Scientist: The target is a DUF2164 domain-containing protein from Bacillota: MKAIELGNELKQDAIGSIKRFFQQERDEELSDFQAATILEFILAELAPPIYNQALADAHTLMSKQIEELYGLQKYPRSSLERLKK

The starting binder is an antibody Fv: VH: QVQLVQSGAEVKETGESLNISCKVSGNSFTINWISWVRQMPGNGLEWMGRIFPGTSSINYRPSFQGHVTISADKSTSTAYLQWRSLKASDTAMYYCARIDFGFDSSGHFYEALAIWGQGTMVTVSS VL: EIVMTQSPLTLPVTPGAPASISCRSSQSLRGGKSPNSLDWYLQKPGQSPQLLIYLASNRASGVPDRFSGSGSGTDFTLKISRVEAEDVGVYYCMQMLYGPDFGQGTRLEIK

This is the structural model for those sequences.
Amino acid sequence: MKAIELGNELKQDAIGSIKRFFQQERDEELSDFQAATILEFILAELAPPIYNQALADAHTLMSKQIEELYGLQKYPRSSLERLKK
Amino acid sequence: QVQLVQSGAEVKETGESLNISCKVSGNSFTINWISWVRQMPGNGLEWMGRIFPGTSSINYRPSFQGHVTISADKSTSTAYLQWRSLKASDTAMYYCARIDFGFDSSGHFYEALAIWGQGTMVTVSS
Amino acid sequence: EIVMTQSPLTLPVTPGAPASISCRSSQSLRGGKSPNSLDWYLQKPGQSPQLLIYLASNRASGVPDRFSGSGSGTDFTLKISRVEAEDVGVYYCMQMLYGPDFGQGTRLEIK
Repeated sequence: MKAIELGNELKQDAIGSIKRFFQQERDEELSDFQAATILEFILAELAPPIYNQALADAHTLMSKQIEELYGLQKYPRSSLERLKK
Repeated sequence: QVQLVQSGAEVKETGESLNISCKVSGNSFTINWISWVRQMPGNGLEWMGRIFPGTSSINYRPSFQGHVTISADKSTSTAYLQWRSLKASDTAMYYCARIDFGFDSSGHFYEALAIWGQGTMVTVSS
Repeated sequence: EIVMTQSPLTLPVTPGAPASISCRSSQSLRGGKSPNSLDWYLQKPGQSPQLLIYLASNRASGVPDRFSGSGSGTDFTLKISRVEAEDVGVYYCMQMLYGPDFGQGTRLEIK
């Protein structure tokens, strides 16, 4: 199973969020190095269930779109005459 | 109870490649950072970099960036330190160490090199 | 990158006497109101380093209470109240705040 990877920009945003949390809630100034230590644990252990929930939500949406597609289905005239019976 | 067991001593020539290993016992390999530390003969300790095996995220000390490669194999619980082309100045003892991180009794974040391997001596002749 | 300066570099001590090792960092190791991110390690002859003190003053598991750490900001001290023969080795301070930097080491020797 592939690990969840963040691009560099998103990773820096996540590091910033961790640092803000510690400053605001604990009055503790973490460095980027310390925040990165924590971030990799989050990505390995906490992110997968969040990711899988997002996939489930997307699957549900796509399934609804696919069902609506079948509502556009056309039938030959002879097939429609059989349904009137 | 966790042990870090390193590969055996190496004697090499300048220009050769090398891969040394650090096998971690127990079930925590993917959730702990592994660092590599160099000790040149008669000198102190130098941190080289670290890897988080669960995500393969790596941090290098800038002076080692591009000079060595740190990697991990989750299936064997083994971290690696690799050179493509050895230099005589690479002669040193190399340690792997596991970073333990957490919060102390007052809730303060800490991280420390709590568990060390036995070391791998690498000798590079010109 | 943080320069960690230890003194003395060699410390001969009579058995049973106290010992004191100083470590100075080029930048403060304190993050806000948090404790200082300064660790101490001992490398006994022929052995791997072992953690003694973390966050300036917390003893690692199994470390005797004759070892104590103190200090704040840029100035730190490791003290051994009564040196024993098993304490011989090289002591390193290390900052973990900005990516690890070790001090140059203090070799403790029995006179």

Where do they meet?

Colleague: The structures and binding effects here are all computed, not measured. Numbering runs sequentially along each chain, and heavy or light marks a binder residue. The heavy chain covers a target helix bearing Phe33, Thr37, Glu40 and Phe41. The light chain and CDR-H3 meet the acidic target loop before it, from Asp27 to Ser31.

Scientist: Does light Y98W make a better or a worse binder?

Colleague: Neither; predicted binding stays comparable. In CDR-L3, the tyrosine rests against target Ser31, while tryptophan only grazes Ser31 and Phe33. Light Gly32 gains a backbone hydrogen bond to target Glu29. The starting sequence remains our working design, which changes only when a variant improves on it.

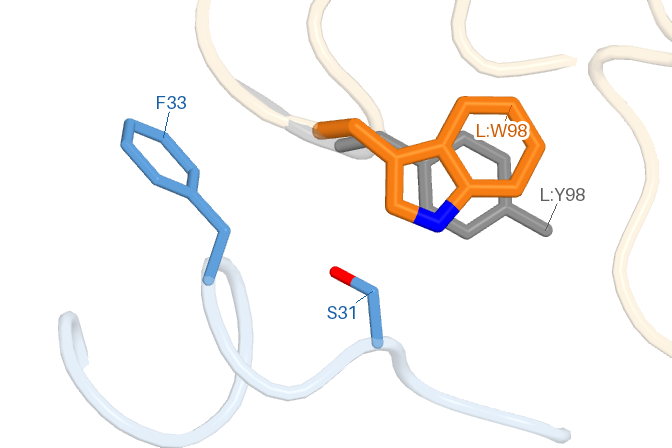
Light Y98W beside target Ser31 and Phe33, with the old side chain gray, the new one orange and target residues blue. Here and below, any dashes link polar atoms that lie close in one sampled model; some don't hold up in repeat predictions, and the text doesn't count them.

Scientist: Give me a call on heavy F52N with heavy E111S: keep, cut or indifferent?

Colleague: Cut; predicted binding worsens. Heavy Phe52 in CDR-H2 lies against target Glu40, Phe41 and Ala44. Heavy Glu111 in CDR-H3 touches target Phe33 and hydrogen-bonds to Thr37. Smaller polar residues may leave those surfaces uncovered, but the variant cannot be placed reliably, and neither mutation can be singled out.

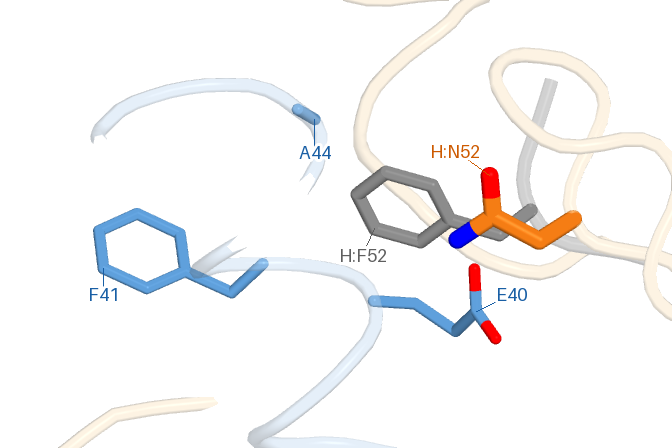
Heavy F52N with target Glu40, Phe41 and Ala44.

Scientist: What verdict would you give light G99L?

Colleague: Neutral; computed binding is flat. Leucine gives CDR-L3 a hydrophobic contact with target Phe33, which glycine hardly reaches. Heavy Trp47 and Glu111 lose their contact with that ring, so the gain may simply be a trade.

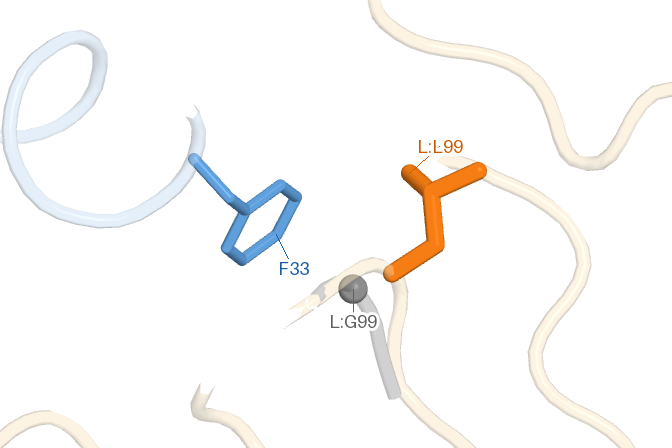
Light G99L with target Phe33.

Scientist: With heavy W33F and light Y98H, how does the variant compare with the working design?

Colleague: It is predicted to bind comparably. In CDR-H1, phenylalanine still sits against target Thr37 and Glu40, but cannot make tryptophan's hydrogen bond to the Thr37 backbone. The light histidine only brushes target Ser31 and Phe33. Neither that bond nor the tyrosine's closer fit seems essential.

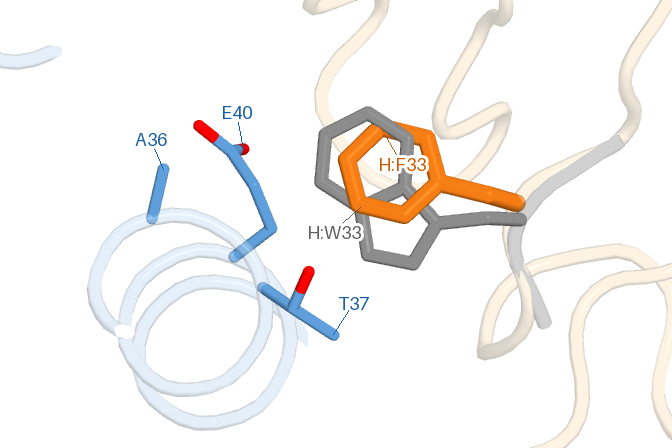
Heavy W33F with target Ala36, Thr37 and Glu40.

Scientist: Is heavy G107N bad news for binding?

Colleague: No, the prediction is neither good nor bad. This CDR-H3 residue hydrogen-bonds to target Arg26 through its backbone, which asparagine does too. Heavy Phe103 gains contact with target Arg26, while light Ser34 leaves target Glu28.

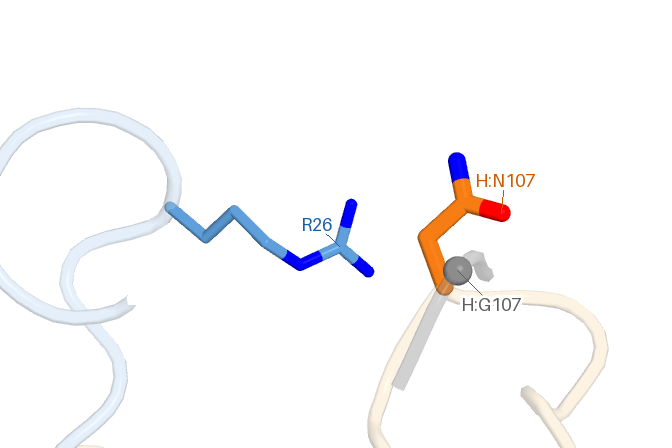
Heavy G107N with target Arg26.

Scientist: Do heavy R50Q and heavy F52L make a better or a worse binder?

Colleague: A far worse one, by prediction. Heavy Arg50 in CDR-H2 lies along target Phe33 and hydrogen-bonds to its backbone and to target Thr37. Glutamine is shorter and uncharged, and leucine lacks the flat ring of heavy Phe52. Either could loosen the hold on the helix, but there is no dependable bound structure to show how.

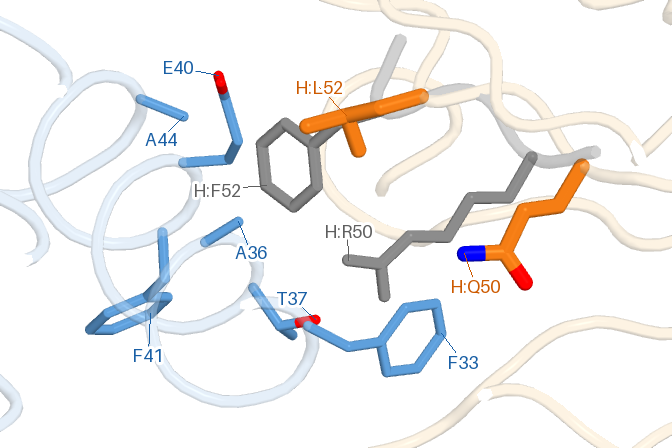
Heavy R50Q and F52L with target Phe33, Thr37, Glu40, Phe41 and Ala44.

Scientist: Keep, cut or indifferent on heavy W33T?

Colleague: Indifferent; modelled binding is flat. Tryptophan covers target Thr37 and Glu40, whereas the small threonine makes no lasting contact. Heavy Phe52 also slips off target Ala44. The contacts do not explain why these losses cost so little.

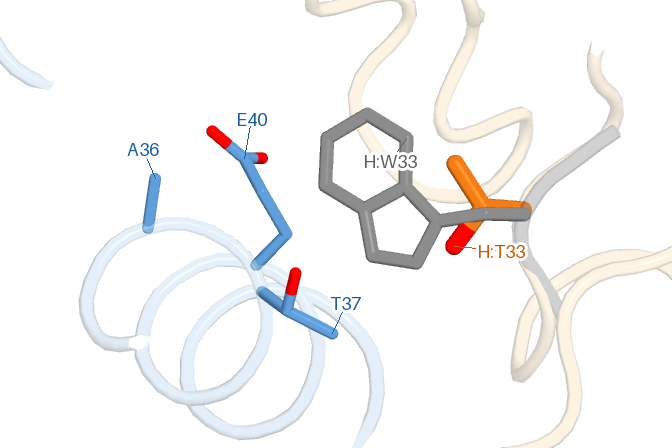
Heavy W33T with target Ala36, Thr37 and Glu40.

Scientist: What is the verdict on heavy E111Q?

Colleague: Neutral; expected binding is about the same. Glutamine has glutamate's reach, still touching target Phe33 and Thr37 and hydrogen-bonding to the latter. That suggests the negative charge is dispensable here.

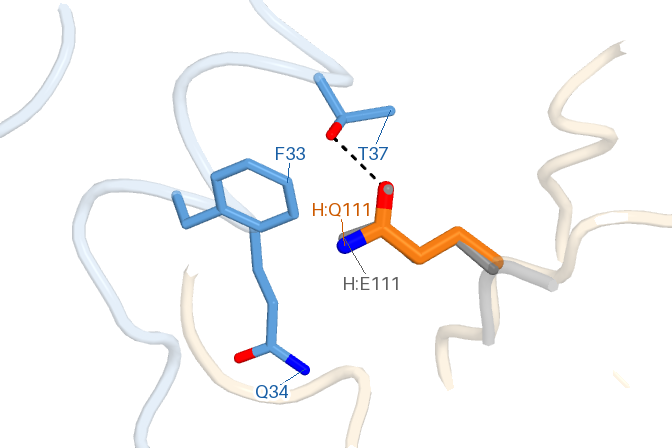
Heavy E111Q with target Phe33, Gln34 and Thr37.

Scientist: How does heavy F101W with light K33R compare with the working design?

Colleague: It is predicted to bind far better, and both mutations enter the working design. In CDR-H3, tryptophan meets target Thr37 and Phe41, as phenylalanine does. In CDR-L1, arginine keeps lysine's salt bridge, packing and backbone hydrogen bond with target Asp27. A broader ring and a broader charged group may fit the same partners better, though their contributions cannot be separated.

The surroundings shift too. Heavy Trp33 now hydrogen-bonds to the side chain of target Thr37 instead of its backbone, and heavy Thr55 settles against target Glu40. Heavy Arg50 loses its bond to target Thr37, and heavy Phe52 leaves target Ala44.

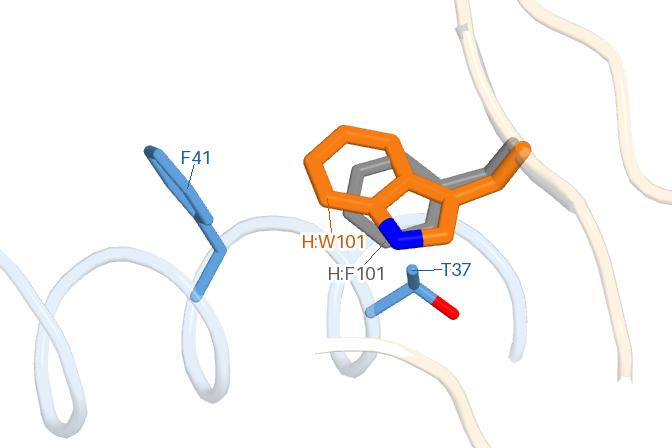
Heavy F101W with target Thr37 and Phe41.

Scientist: Is heavy F52Y with light Y98F bad news?

Colleague: Yes, predicted binding is far worse. The light phenylalanine keeps the contact with target Ser31. Heavy Tyr52 holds target Glu40 but loses Phe41, and heavy Ile31 comes away from target Phe41 and Glu45. Since light position 98 tolerates other residues in earlier variants, I suspect the added hydroxyl at heavy 52, although it is not tested alone.

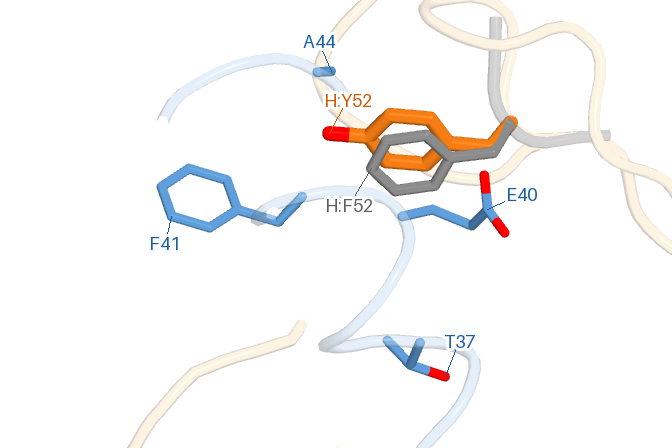
Heavy F52Y with target Thr37, Glu40, Phe41 and Ala44.

Scientist: Is the binder better or worse with heavy F52H and heavy S57D?

Colleague: Far worse in the prediction. Heavy Ser57 in CDR-H2 hydrogen-bonds to target Glu40, so aspartate there could bring like charges together. Histidine also offers target Phe41 a smaller, more polar ring. Both explanations are inferences, as the variant has no trustworthy bound arrangement.

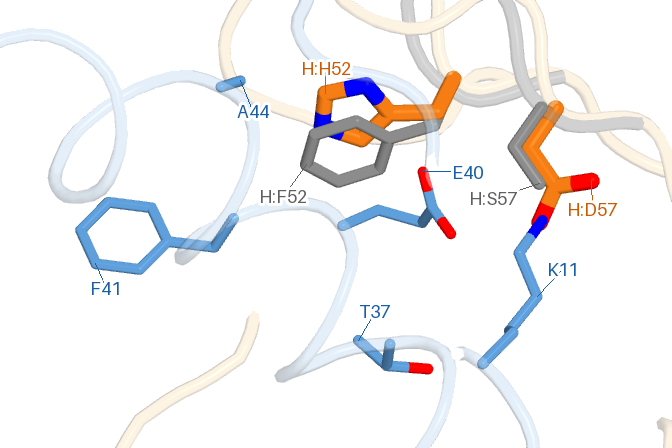
Heavy F52H and S57D with target Lys11, Thr37, Glu40, Phe41 and Ala44.

Scientist: What is your call on light S37Y?

Colleague: Keep; predicted binding improves, and it joins the working design. This CDR-L1 serine hydrogen-bonds to target Gln34. Tyrosine lays its ring against Gln34 and is long enough to hydrogen-bond to target Glu28. Light Arg30 also engages target Glu29 through packing, a salt bridge and a hydrogen bond to its backbone. These gains apparently outweigh light Gly32 releasing target Glu29 and light Leu97 leaving target Gln34.

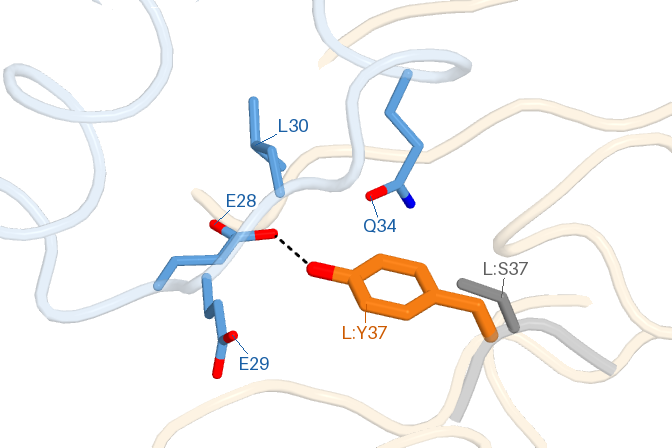
Light S37Y with target Glu28, Glu29, Leu30 and Gln34.

Scientist: What verdict does light G31N get?

Colleague: Unfavorable; computed binding goes down. In the working design, this CDR-L1 glycine has no persistent target contact. Asparagine touches target Glu29 and hydrogen-bonds to its backbone, but light Arg30 loses its whole grip on that residue. Trading a charge pair for a neutral contact seems a poor exchange.

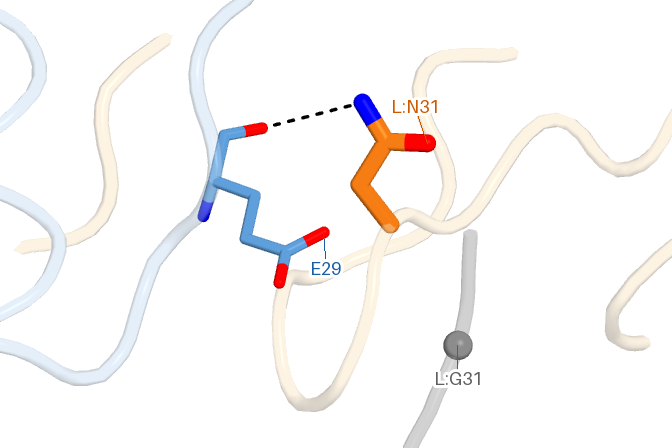
Light G31N with target Glu29, the old binder laid onto the new pose.

Scientist: How does heavy N32H compare with the working design?

Colleague: It is expected to bind comparably, so it is not carried forward. Neither side chain at this CDR-H1 position engages the target consistently, which probably accounts for the result.

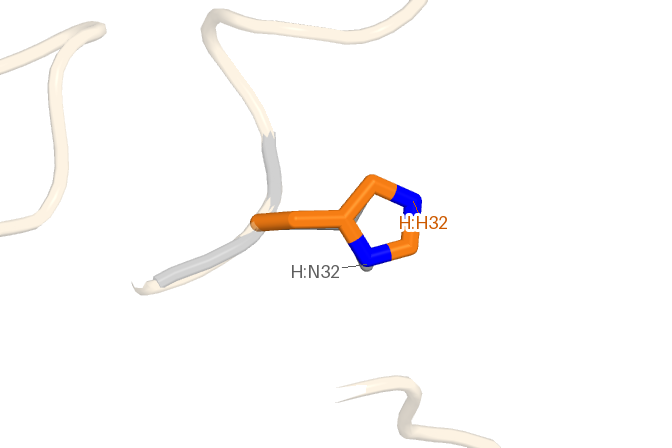
Heavy N32H, with no target residue close enough to be drawn.

Scientist: Is heavy G54F bad news?

Colleague: Yes, modelled binding falls sharply. This CDR-H2 glycine just skims target Ala3 and Ala44, while phenylalanine presses against both and target Met1. However, heavy Ile31 and Phe52 lose target Phe41, and heavy Thr55 loses target Leu43. The added bulk may prop the binder away from the helix.

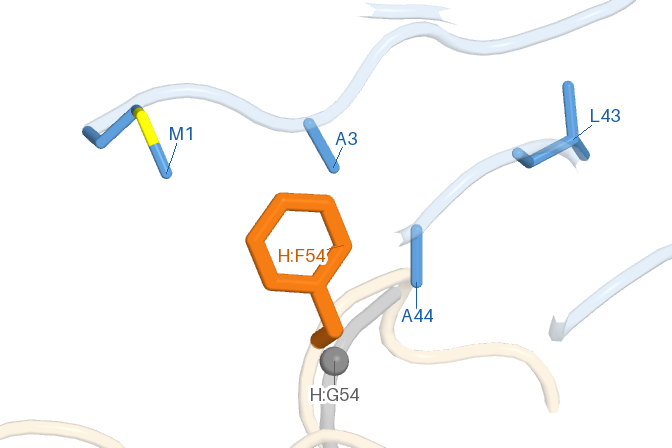
Heavy G54F with target Met1, Ala3, Leu43 and Ala44.

Scientist: Do heavy S57N and heavy G107N make a better or a worse binder?

Colleague: A worse one, by prediction. Heavy Asn57 keeps serine's packing and hydrogen bond with target Glu40, and heavy Asn107 keeps the backbone bond to target Arg26, so the local contacts explain little. Elsewhere, light Arg30 again releases target Glu29, which may be the cost. Heavy G107N alone is neutral, but in a design lacking that salt bridge, so I cannot assign the loss to heavy S57N.

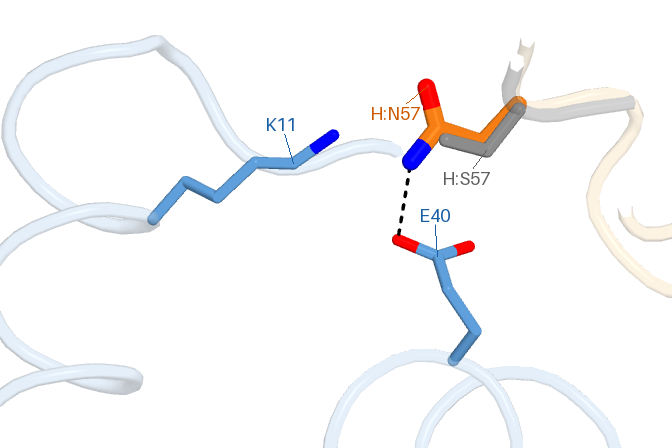
Heavy S57N with target Lys11 and Glu40.

Scientist: Keep, cut or indifferent on heavy I99E with light Y37S?

Colleague: Cut; predicted binding worsens. Heavy Ile99 in CDR-H3 makes no stable target contact, and glutamate only grazes target Thr37. Restoring the light serine recovers its hydrogen bond to target Gln34 but gives up the one to Glu28. Light Arg30 also loses its packing on target Glu29 and its bond to that backbone. Undoing the tyrosine plausibly hurts, though the new charge may contribute.

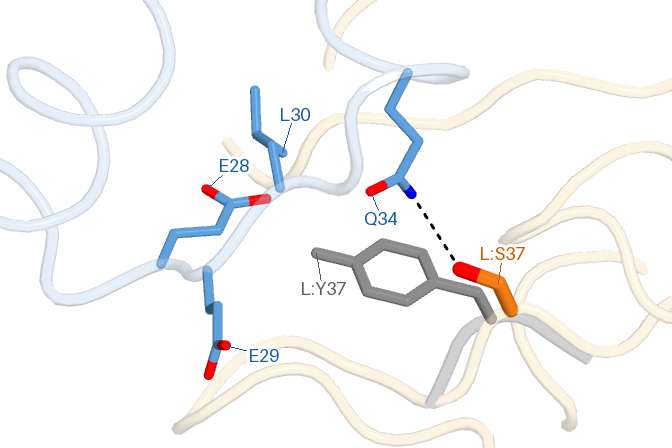
Light Y37S with target Glu28, Glu29, Leu30 and Gln34.

Scientist: Which design comes out best overall?

Colleague: The one carrying heavy F101W, light K33R and light S37Y. It is predicted to bind far better than the start, with moderate confidence in its modelled interface. Its sequence is: VH: QVQLVQSGAEVKETGESLNISCKVSGNSFTINWISWVRQMPGNGLEWMGRIFPGTSSINYRPSFQGHVTISADKSTSTAYLQWRSLKASDTAMYYCARIDWGFDSSGHFYEALAIWGQGTMVTVSS VL: EIVMTQSPLTLPVTPGAPASISCRSSQSLRGGRSPNYLDWYLQKPGQSPQLLIYLASNRASGVPDRFSGSGSGTDFTLKISRVEAEDVGVYYCMQMLYGPDFGQGTRLEIK

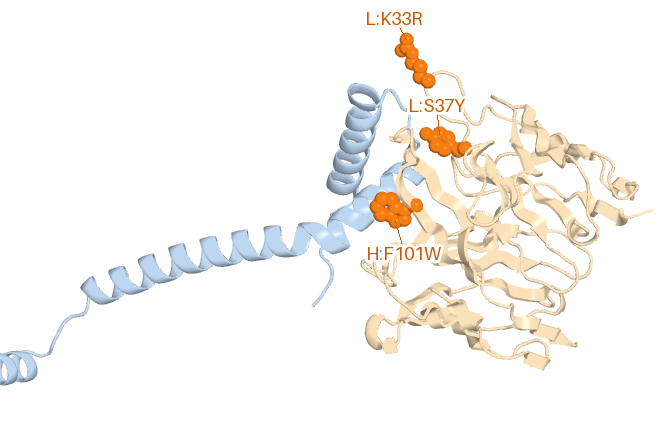
The whole final complex, with the target pale blue, the binder pale orange and side chains that differ from the start as orange spheres.

Scientist: So what does this target want from a binder?

Colleague: On the helix, the predictions favor close hydrophobic cover of target Phe41 by heavy Ile31, Phe52 and Trp101, with the tryptophan also reaching target Thr37. Every variant replacing heavy Phe52 fares worse, though each carries a second mutation. They also favor keeping glycine at heavy 54, small hydroxyl residues at heavy 55 and 57 for target Glu40, and heavy Arg50 against target Phe33.

On the acidic loop, they favor long side chains that donate hydrogen bonds: light Arg33 for target Asp27, light Tyr37 for target Glu28, and light Arg30 for target Glu29. The benefit of light Arg33 and heavy Trp101 is seen only as a pair. Heavy 33 and light 98 and 99 appear more forgiving.

The changes to avoid appear to be bulk at heavy 54, an acid facing target Glu40, and any new contact that comes at the expense of covering target Phe41 or pairing with target Glu29.